# Minibinder design review: an SRPBCC domain-containing protein from Actinomycetes

Target sequence: MNSLTKTFSVDRTPEEAFRAITNVRGWWSGEIEGGTETLGDEFTYRVQDIHYSKFRITELVPAKKVSWLVLDSYLSFIHDKEEWTGTTVNFELFERDGRTQLSFTHEGLLPAHECFDVCSDAWGEYINGSLRQLITTGSGLPNSYERDEVIEGVRARESRL

Starting binder sequence: MLSRRERRRRFREAIRELIELRDEYEAGKVSHDEARERLEDIVKKYQNPDLRFLWYELSKIRKR

Structure prediction before any mutation:
């Protein structure tokens, strides 16, 4: 079975799509820490203490390709909590019939993996929803949150097992 | 378009709704299918797919 893939097409240039992809705070999270636009940049994504990922940009071909290596990951709600580590996130751009096609692949994240269904749903909403909207309108739907504020009750209950 | 501050406030509201749903689910007041439907309504209301991750974490606390 193939790695997780999402695709869409837009009536925008590959250059416009490329700029949106690298503006990770504009479509994924306003809480992204680190550089997201230069080869070798490292950045982190975190949702409370339930999802953490650290990335390095390993491929950056203007208007054509962006790749992120997952250096470290934590998904609190699955058994293999580091399931994303060592996988690769790829964005590829193709120009066809005057439109730009974007192909997103989370290479190494497979249907047999515990998080696949929930991760696929989330990637679908961020890629096909938020990123596509950022490309076409200039405004995406990134998340934002204050770290540690509302999940404390869950951690307290866990510690009392 | 929502500001960063407003998105943070909506996230806090969403967490409260998920905790209420978890409590109802653990108490047997809603079925598995009802909880899934309400989860999807919450995700749609707040436009935040990360809430599914949080739900999965919250619901797994009781499955040990």
């Amino acid at each position: 079975m193939n790695s997780l893939t999402k695709t869409f097409s837009v009536d925008r240039t590959p250059e416009e799509a490329f700029r949106a992809i690298t503006n990770v705070r504009g479509w994924w999270s306003g809480e992204i820490e680190g550089g997201t636009e230069t080869l070798g940049d490292e950045f982190t994504y975190r949702v409370q203490d339930i999802h953490y990922s650290k990335f390095r940009i390993t491929e950056l071909v203007p208007a054509k390709k962006v790749s992120w290596l997952v250096l470290d990951s934590y998904l609190s709600f699955i058994h293999d909590k580091e399931e994303w580590t060592g996988t690769t996130v790829n964005f590829e751009l193709f120009e066809r019939d005057g439109r730009t096609q974007l192909s997103f692949t989370h290479e190494g994240l497979l249907p047999a993996h515990e998080c696949f269904d929930v991760c696929s749903d989330a990637w679908g909403e961020y890629i096909n929803g938020s990123l596509r909207q950022l490309i076409t309108t200039g405004s995406g739907l990134p998340n934002s949150y204050e770290r540690d504020e509302v999940i404390e009750g869950v951690r307290a209950r866990e510690s009392r097992l | 378009m929502l500001s960063r501050r407003e998105r943070r406030r909506r996230f806090r509201e969403a967490i409260r709704e998920l905790i209420e749903l978890r409590d109802e689910y653990e108490a047997g007041k809603v079925s598995h299918d009802e909880a899934r439907e309400r989860l999807e309504d919450i995700v749609k209301k707040y436009q935040n797919p990360d809430l599914r991750f949080l739900w999965y974490e919250l619901s797994k606390i009781r499955k040990r």

All structures and binding effects here are computed estimates and would need confirming by experiment.

## 1. R52A and R64Y

Binder R52, on helix 3, rests against target V118 and forms a salt bridge with E125, while binder R64, at the C-terminus, has no consistent contact. Introduced into the starting design, the pair produces a predicted loss in binding. The mutant has no reliable pose. Alanine may leave too little side chain against the target, but the two effects cannot be separated.

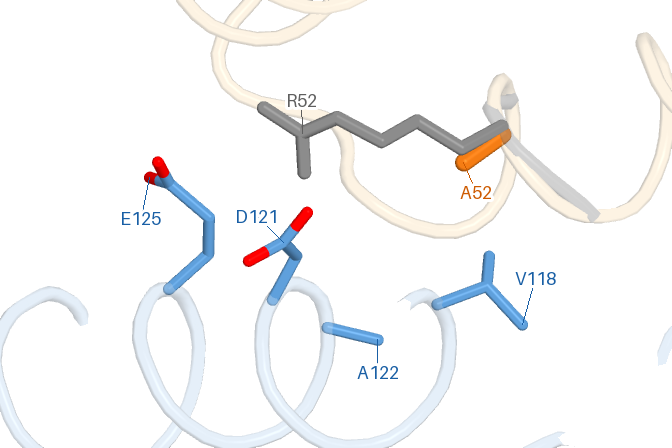
R52A near target V118, D121, A122 and E125, with the old side chain gray, the new one orange and target residues blue. Only one of the repeated predictions is pictured each time, with dashes for its possible hydrogen bonds; the text follows the consensus of the predictions, so the two can differ.

## 2. D50S and E57D

On binder helix 3, D50 hydrogen-bonds to target Y45, Y126 and N143, and E57 lies against target I50 and hydrogen-bonds to S76. The mutant complex is likely looser than with the current lead, still the starting design. Its placement is uncertain. Both side chains get shorter, so either could fall short of its partners.

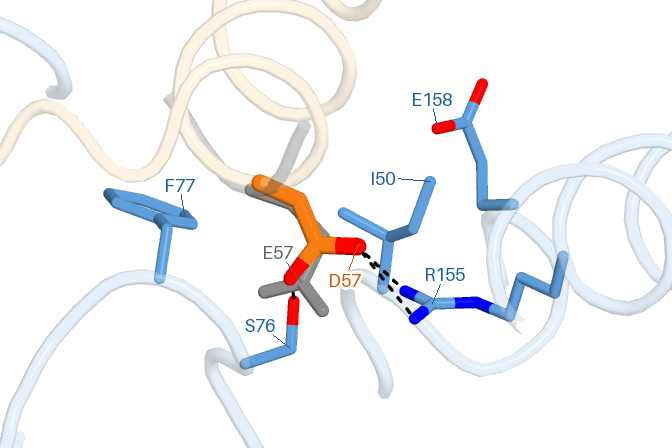
E57D with target I50, S76, F77, R155 and E158.

## 3. R8N and I15W

On binder helix 1, R8 pairs with target E31, lies along S144 to E146 and hydrogen-bonds to the Y145 backbone. Binder I15 touches target V150. Were the binder to take on both mutations, the expected result would be a large loss of binding. No dependable pose emerges. Asparagine lacks arginine's charge and reach, and tryptophan may crowd V150.

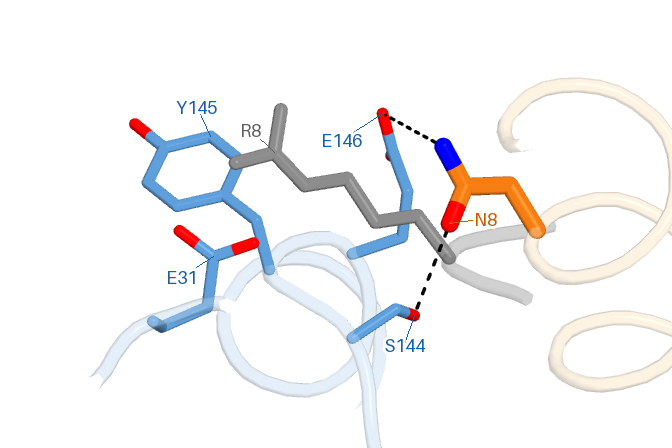
R8N with target E31, S144, Y145 and E146.

## 4. R7H, R12L and E57N

Binder R7 touches target P142 and S144, binder R12 touches V150 and pairs with E146, and binder E57 meets I50 and S76. Predicted binding by this mutant trails the current lead by a wide margin. The model cannot place it with confidence. Removing positive charge opposite an acidic target loop is a plausible cause, though no mutation is isolated.

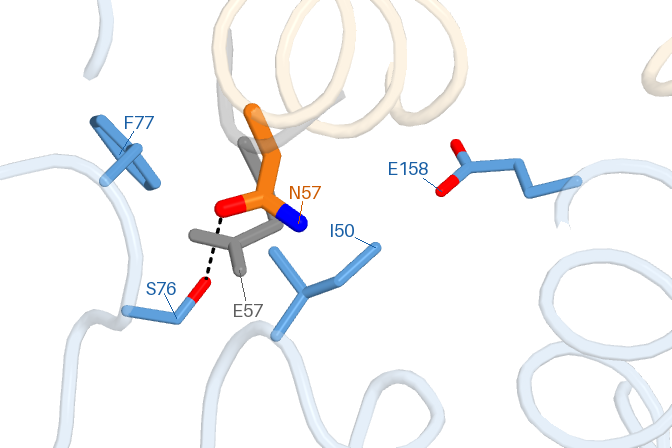
E57N with target I50, S76, F77 and E158.

## 5. F53Y

Binder F53 sits among target H51, F77, V118, C119 and A122. Introduced into the current lead, F53Y produces a computed loss in binding, and the pose becomes unreliable. The only addition is a hydroxyl, which suggests that this largely nonpolar pocket does not repay the cost of burying a polar group.

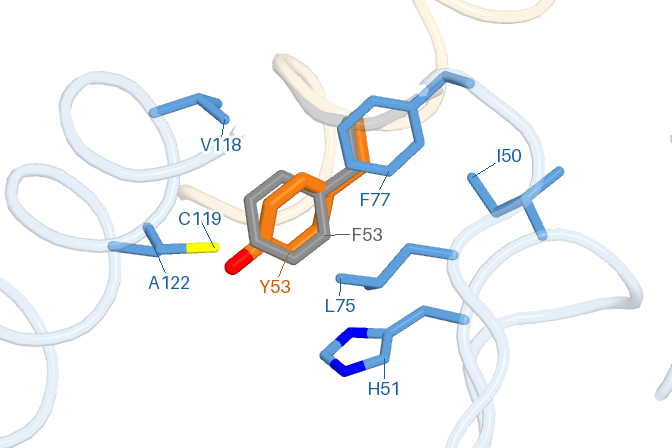
F53Y with target I50, H51, L75, F77, V118, C119 and A122.

## 6. Y56R

Binder Y56, on helix 3, leans on target F77. The complex bearing Y56R is likely tighter than with the current lead, and this mutant takes its place.

R56 keeps F77 and also reaches target V118. Binder D50 gains a hydrogen bond to target Y145 and binder F11 picks up V150, while the target's P142, S144 and H51 each lose some contact. Arginine's long, flexible chain probably spans the two nonpolar residues better than a rigid ring, and its charge may suit the nearby target E114.

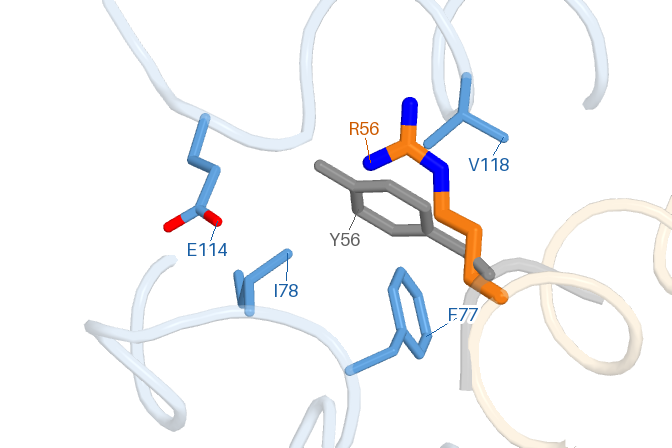
Y56R with target F77, I78, E114 and V118.

## 7. R52Y and K60R

Binder R52 now touches target V118 and D121 and pairs with E125. Binder K60 touches target F77 and hydrogen-bonds to the S76 backbone, close to the like-charged K81. Were the binder to take on both mutations, the predicted result would be improved binding. Both are carried forward.

Y52 rests on target D121, and R60 keeps the lysine's contacts but now lies near target R155. Binder R8 and R36 gain salt bridges to target E149 and D121, respectively. Neither mutation can be credited alone, but the bridge from position 52 to E125 appears dispensable. Alanine's showing in mutant 1 may therefore reflect lost bulk, or the accompanying R64Y.

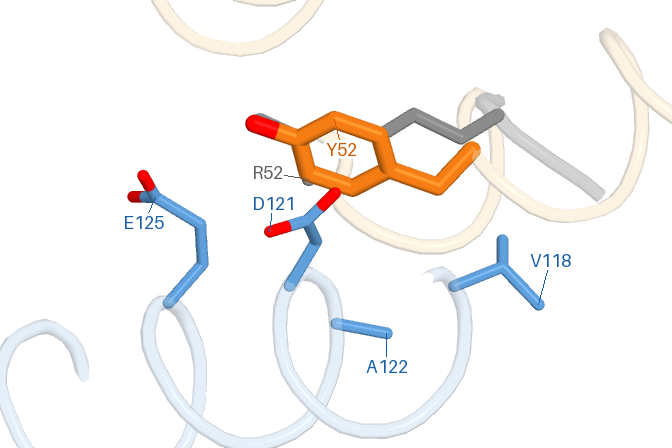
R52Y with target V118, D121, A122 and E125.

## 8. R36N, E57S and L58W

Binder R36, on helix 2, pairs with target D121. Binder E57 holds target I50 and S76 and now pairs with R155, while binder L58 only grazes V154. Modelled binding by this mutant falls behind that of the current lead.

W58 does settle against target V154, but N36 has no lasting contact, S57 hardly reaches the target, and the binder shifts. The added packing probably cannot offset the lost polar interactions.

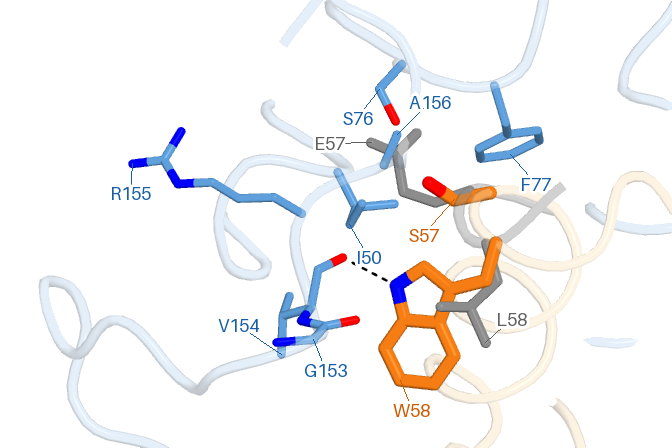
E57S and L58W with target I50, S76, F77, V154 and R155.

## 9. E57I and R60Y

Binder E57 meets target I50, S76 and R155, and binder R60 meets F77 and the S76 backbone. Introduced into the current lead, the pair produces a predicted loss in binding.

I57 packs against target I50 and F77, and Y60 moves to H79. Neither hydrogen-bonds to S76, and the R155 salt bridge is gone. This edge of the site seems to need polar partners as well as packing.

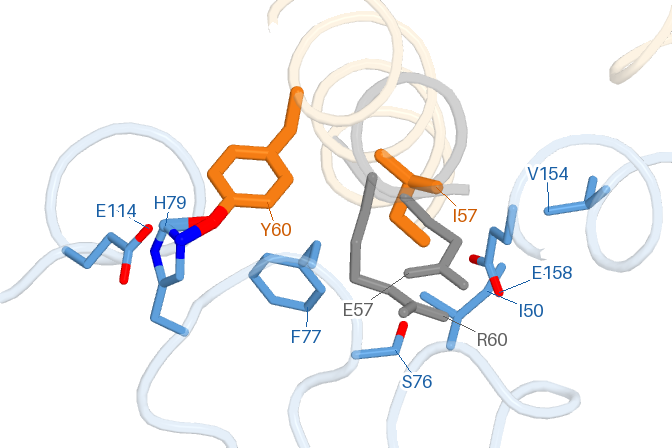
E57I and R60Y with target I50, S76, F77 and H79.

## 10. F11M and N48P

Binder F11 lies against target Y145 and V150, and binder N48, in the loop before helix 3, hydrogen-bonds to Y145. The mutant complex is likely much looser than with the current lead. No trustworthy pose is found. Methionine gives up the aromatic face, and proline removes the side-chain amide and restricts the loop, so either could be responsible.

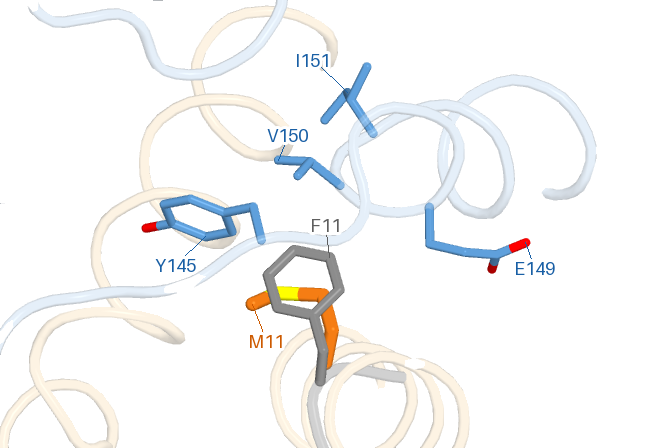
F11M, overlaid on the earlier design's pose, with target Y145, E149, V150 and I151.

## 11. P49F

Binder P49 starts helix 3, against target A122, E125 and Y126. Were the binder to take on P49F, the computed result would be a severe loss of binding. The mutant's position is unresolved. A compact proline probably both fits this close approach and helps start the helix, whereas phenylalanine needs far more room.

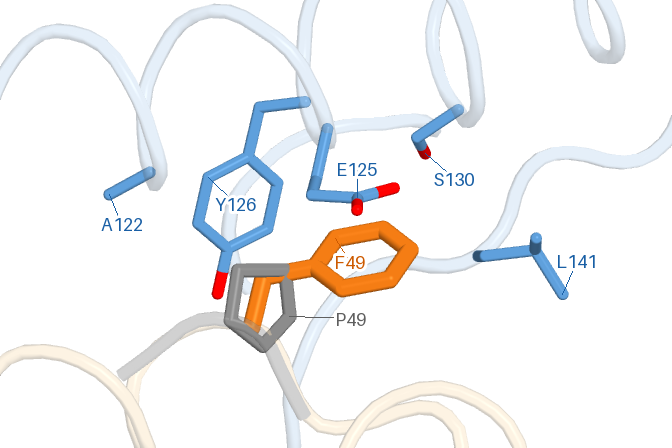
P49F with target A122, E125, Y126, S130 and L141.

## 12. P49D and F53W

Binder P49 touches target A122, E125 and Y126, and binder F53 fills the pocket of H51, L75, F77, V118 and C119. Predicted binding by this mutant lags far behind the current lead, with no convincing pose. Aspartate would replace the snug proline with a negative charge beside target E125, and tryptophan may overfill the pocket.

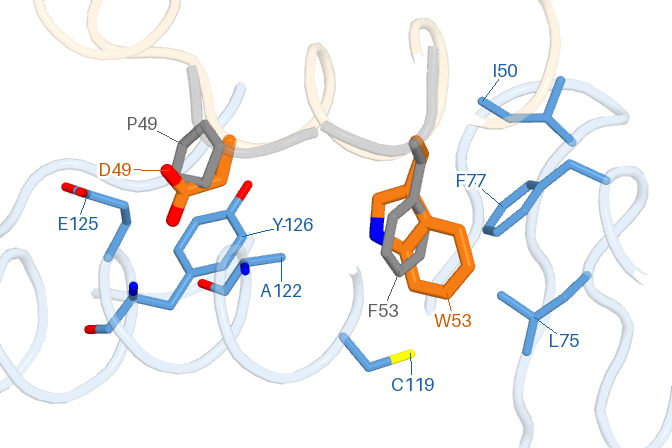
F53W and P49D, overlaid on the earlier design's pose, with target L75, F77, C119, A122, E125 and Y126.

## 13. R4K and Q47P

Binder R4 forms a salt bridge with target E146, and binder loop residue Q47 just brushes L141. Introduced into the current lead, the pair produces a large predicted loss in binding. The docking is uncertain. Lysine keeps the charge and Q47 touches little, so the contacts hardly explain this. Proline may distort the loop leading to binder P49 and D50.

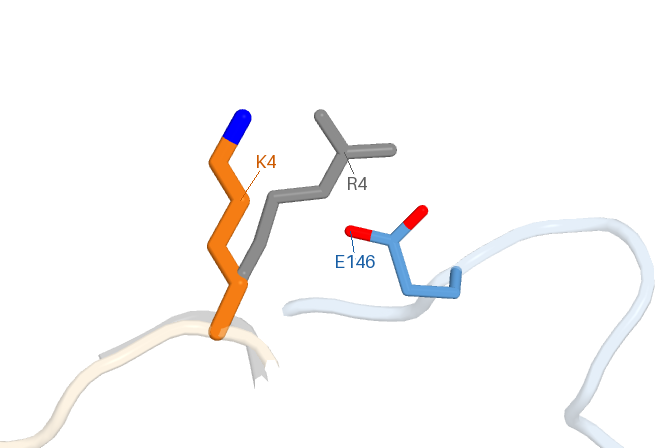
R4K, overlaid on the earlier design's pose, with target E146.

## 14. R36K, E37R and L54I

Binder R36 pairs with target D121, binder E37 has no regular contact, and binder L54 touches target I50. The complex bearing these mutations is likely much tighter than with the current lead, and all three are kept.

I54 contacts target V47 as well as I50, and binder F11 and I19 regain target Q48 and V154. K36 only skims D121, R37 makes no stable contact, and binder N48 loses its bond to target Y145. Isoleucine's branching may fit this nonpolar patch better, and the added positive charge may suit an acidic target, but their shares are unknown.

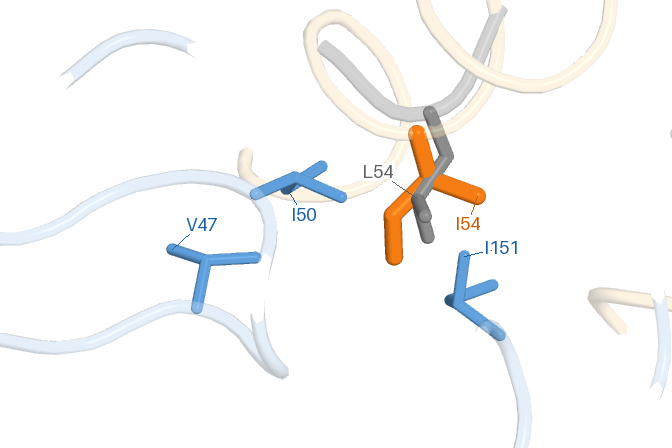
L54I with target V47, I50 and I151.

## 15. F53Y

In the new lead, binder F53 still occupies the pocket of target H51, L75, F77, V118 and C119. Were this binder to take on F53Y, the expected result would be a loss of binding.

Y53 keeps those neighbors and adds target A122, but binder I54 loses target V47 and binder F11 loses Q48. As in mutant 5, the hydroxyl seems poorly accommodated, here perhaps nudging the binder away from other contacts.

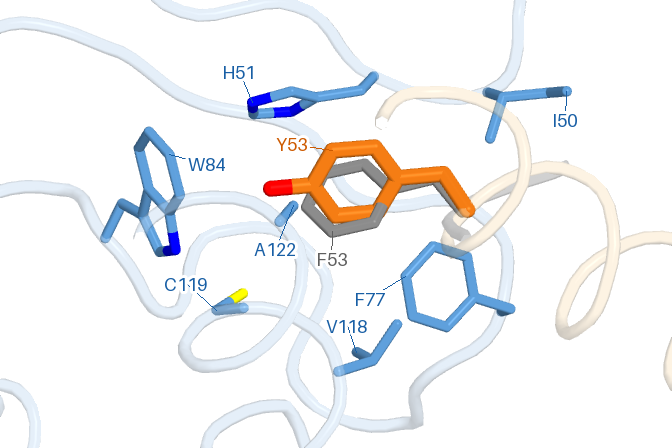
F53Y with target H51, F77, W84, V118, C119 and A122.

## 16. D50F, Y52W and R56L

Binder D50 hydrogen-bonds to target Y45, Y126, N143 and Y145. Binder Y52 lies on target D121 and A122, and binder R56 on F77 and V118. Computed binding by this mutant falls far short of the current lead, and no pose is credible. Phenylalanine cannot sustain the D50 network, a likely cause, although the other mutations may contribute.

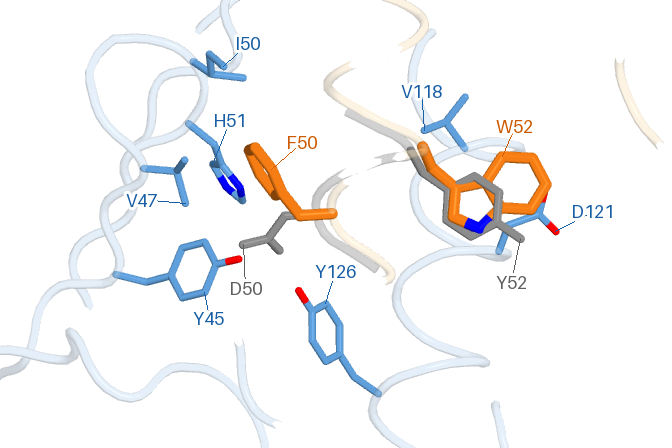
D50F and Y52W with target Y45, V47, V118, D121 and Y126.

## 17. R22M, Q47P and D50N

Binder R22 pairs with target E158, binder Q47 lightly touches L141, and binder D50 accepts hydrogen bonds from Y45, Y126, N143 and Y145. Introduced into the current lead, these mutations produce a steep predicted loss in binding. The pose is again unreliable. Methionine cannot form the salt bridge, asparagine is a weaker acceptor than aspartate, and Q47P recurs from mutant 13, so the cause is ambiguous.

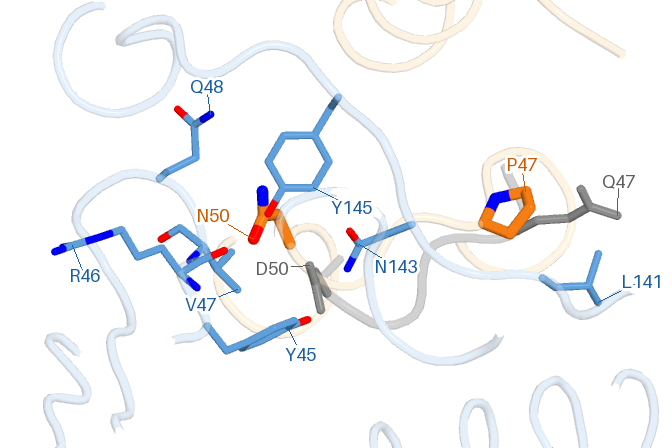
D50N and Q47P, overlaid on the earlier design's pose, with target Y45, V47, L141, N143 and Y145.

## The resulting design

The best design is mutant 14, which carries R36K, E37R, R52Y, L54I, Y56R and K60R. It is predicted to bind far better than the start, with a confidently modelled interface.

Final binder sequence: MLSRRERRRRFREAIRELIELRDEYEAGKVSHDEAKRRLEDIVKKYQNPDLYFIWRELSRIRKR

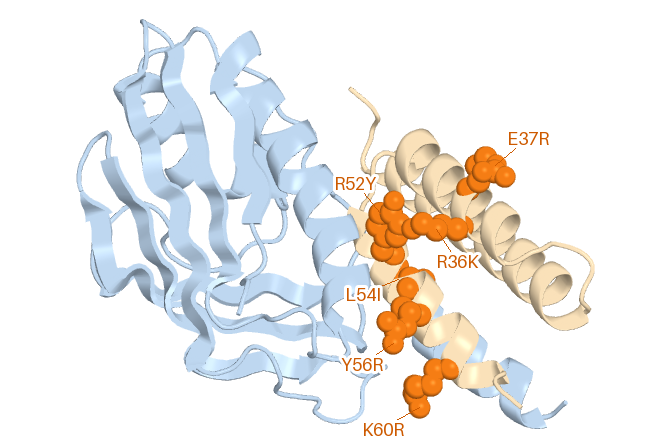
The final complex, with the target pale blue, the binder pale orange and side chains that differ from the start as orange spheres.

## What this target wants

The predictions favor an interface centered on binder helix 3: a compact P49 against target E125 and Y126, an aspartate at 50 for target Y45, Y126, N143 and Y145, and phenylalanine at 53 in the pocket by target F77 and V118. Arginine at 56, spanning those same two residues, is the only predicted gain traced to a single mutation. Binder Y52, I54 and R60 are supported only in combination. Glutamate at 57 suits target S76 and R155.

On binder helix 1, the models favor nonpolar F11, I15 and I19 against target Y145, V150 and V154, flanked by arginines at 4, 8, 12 and 22 that meet target E146, D148 and E158.

The clearest things to avoid are tyrosine at binder position 53 and phenylalanine at 49. Replacing D50 or E57, putting proline at 47 or 48, and removing helix 1 arginines also accompany predicted losses, though always alongside other mutations.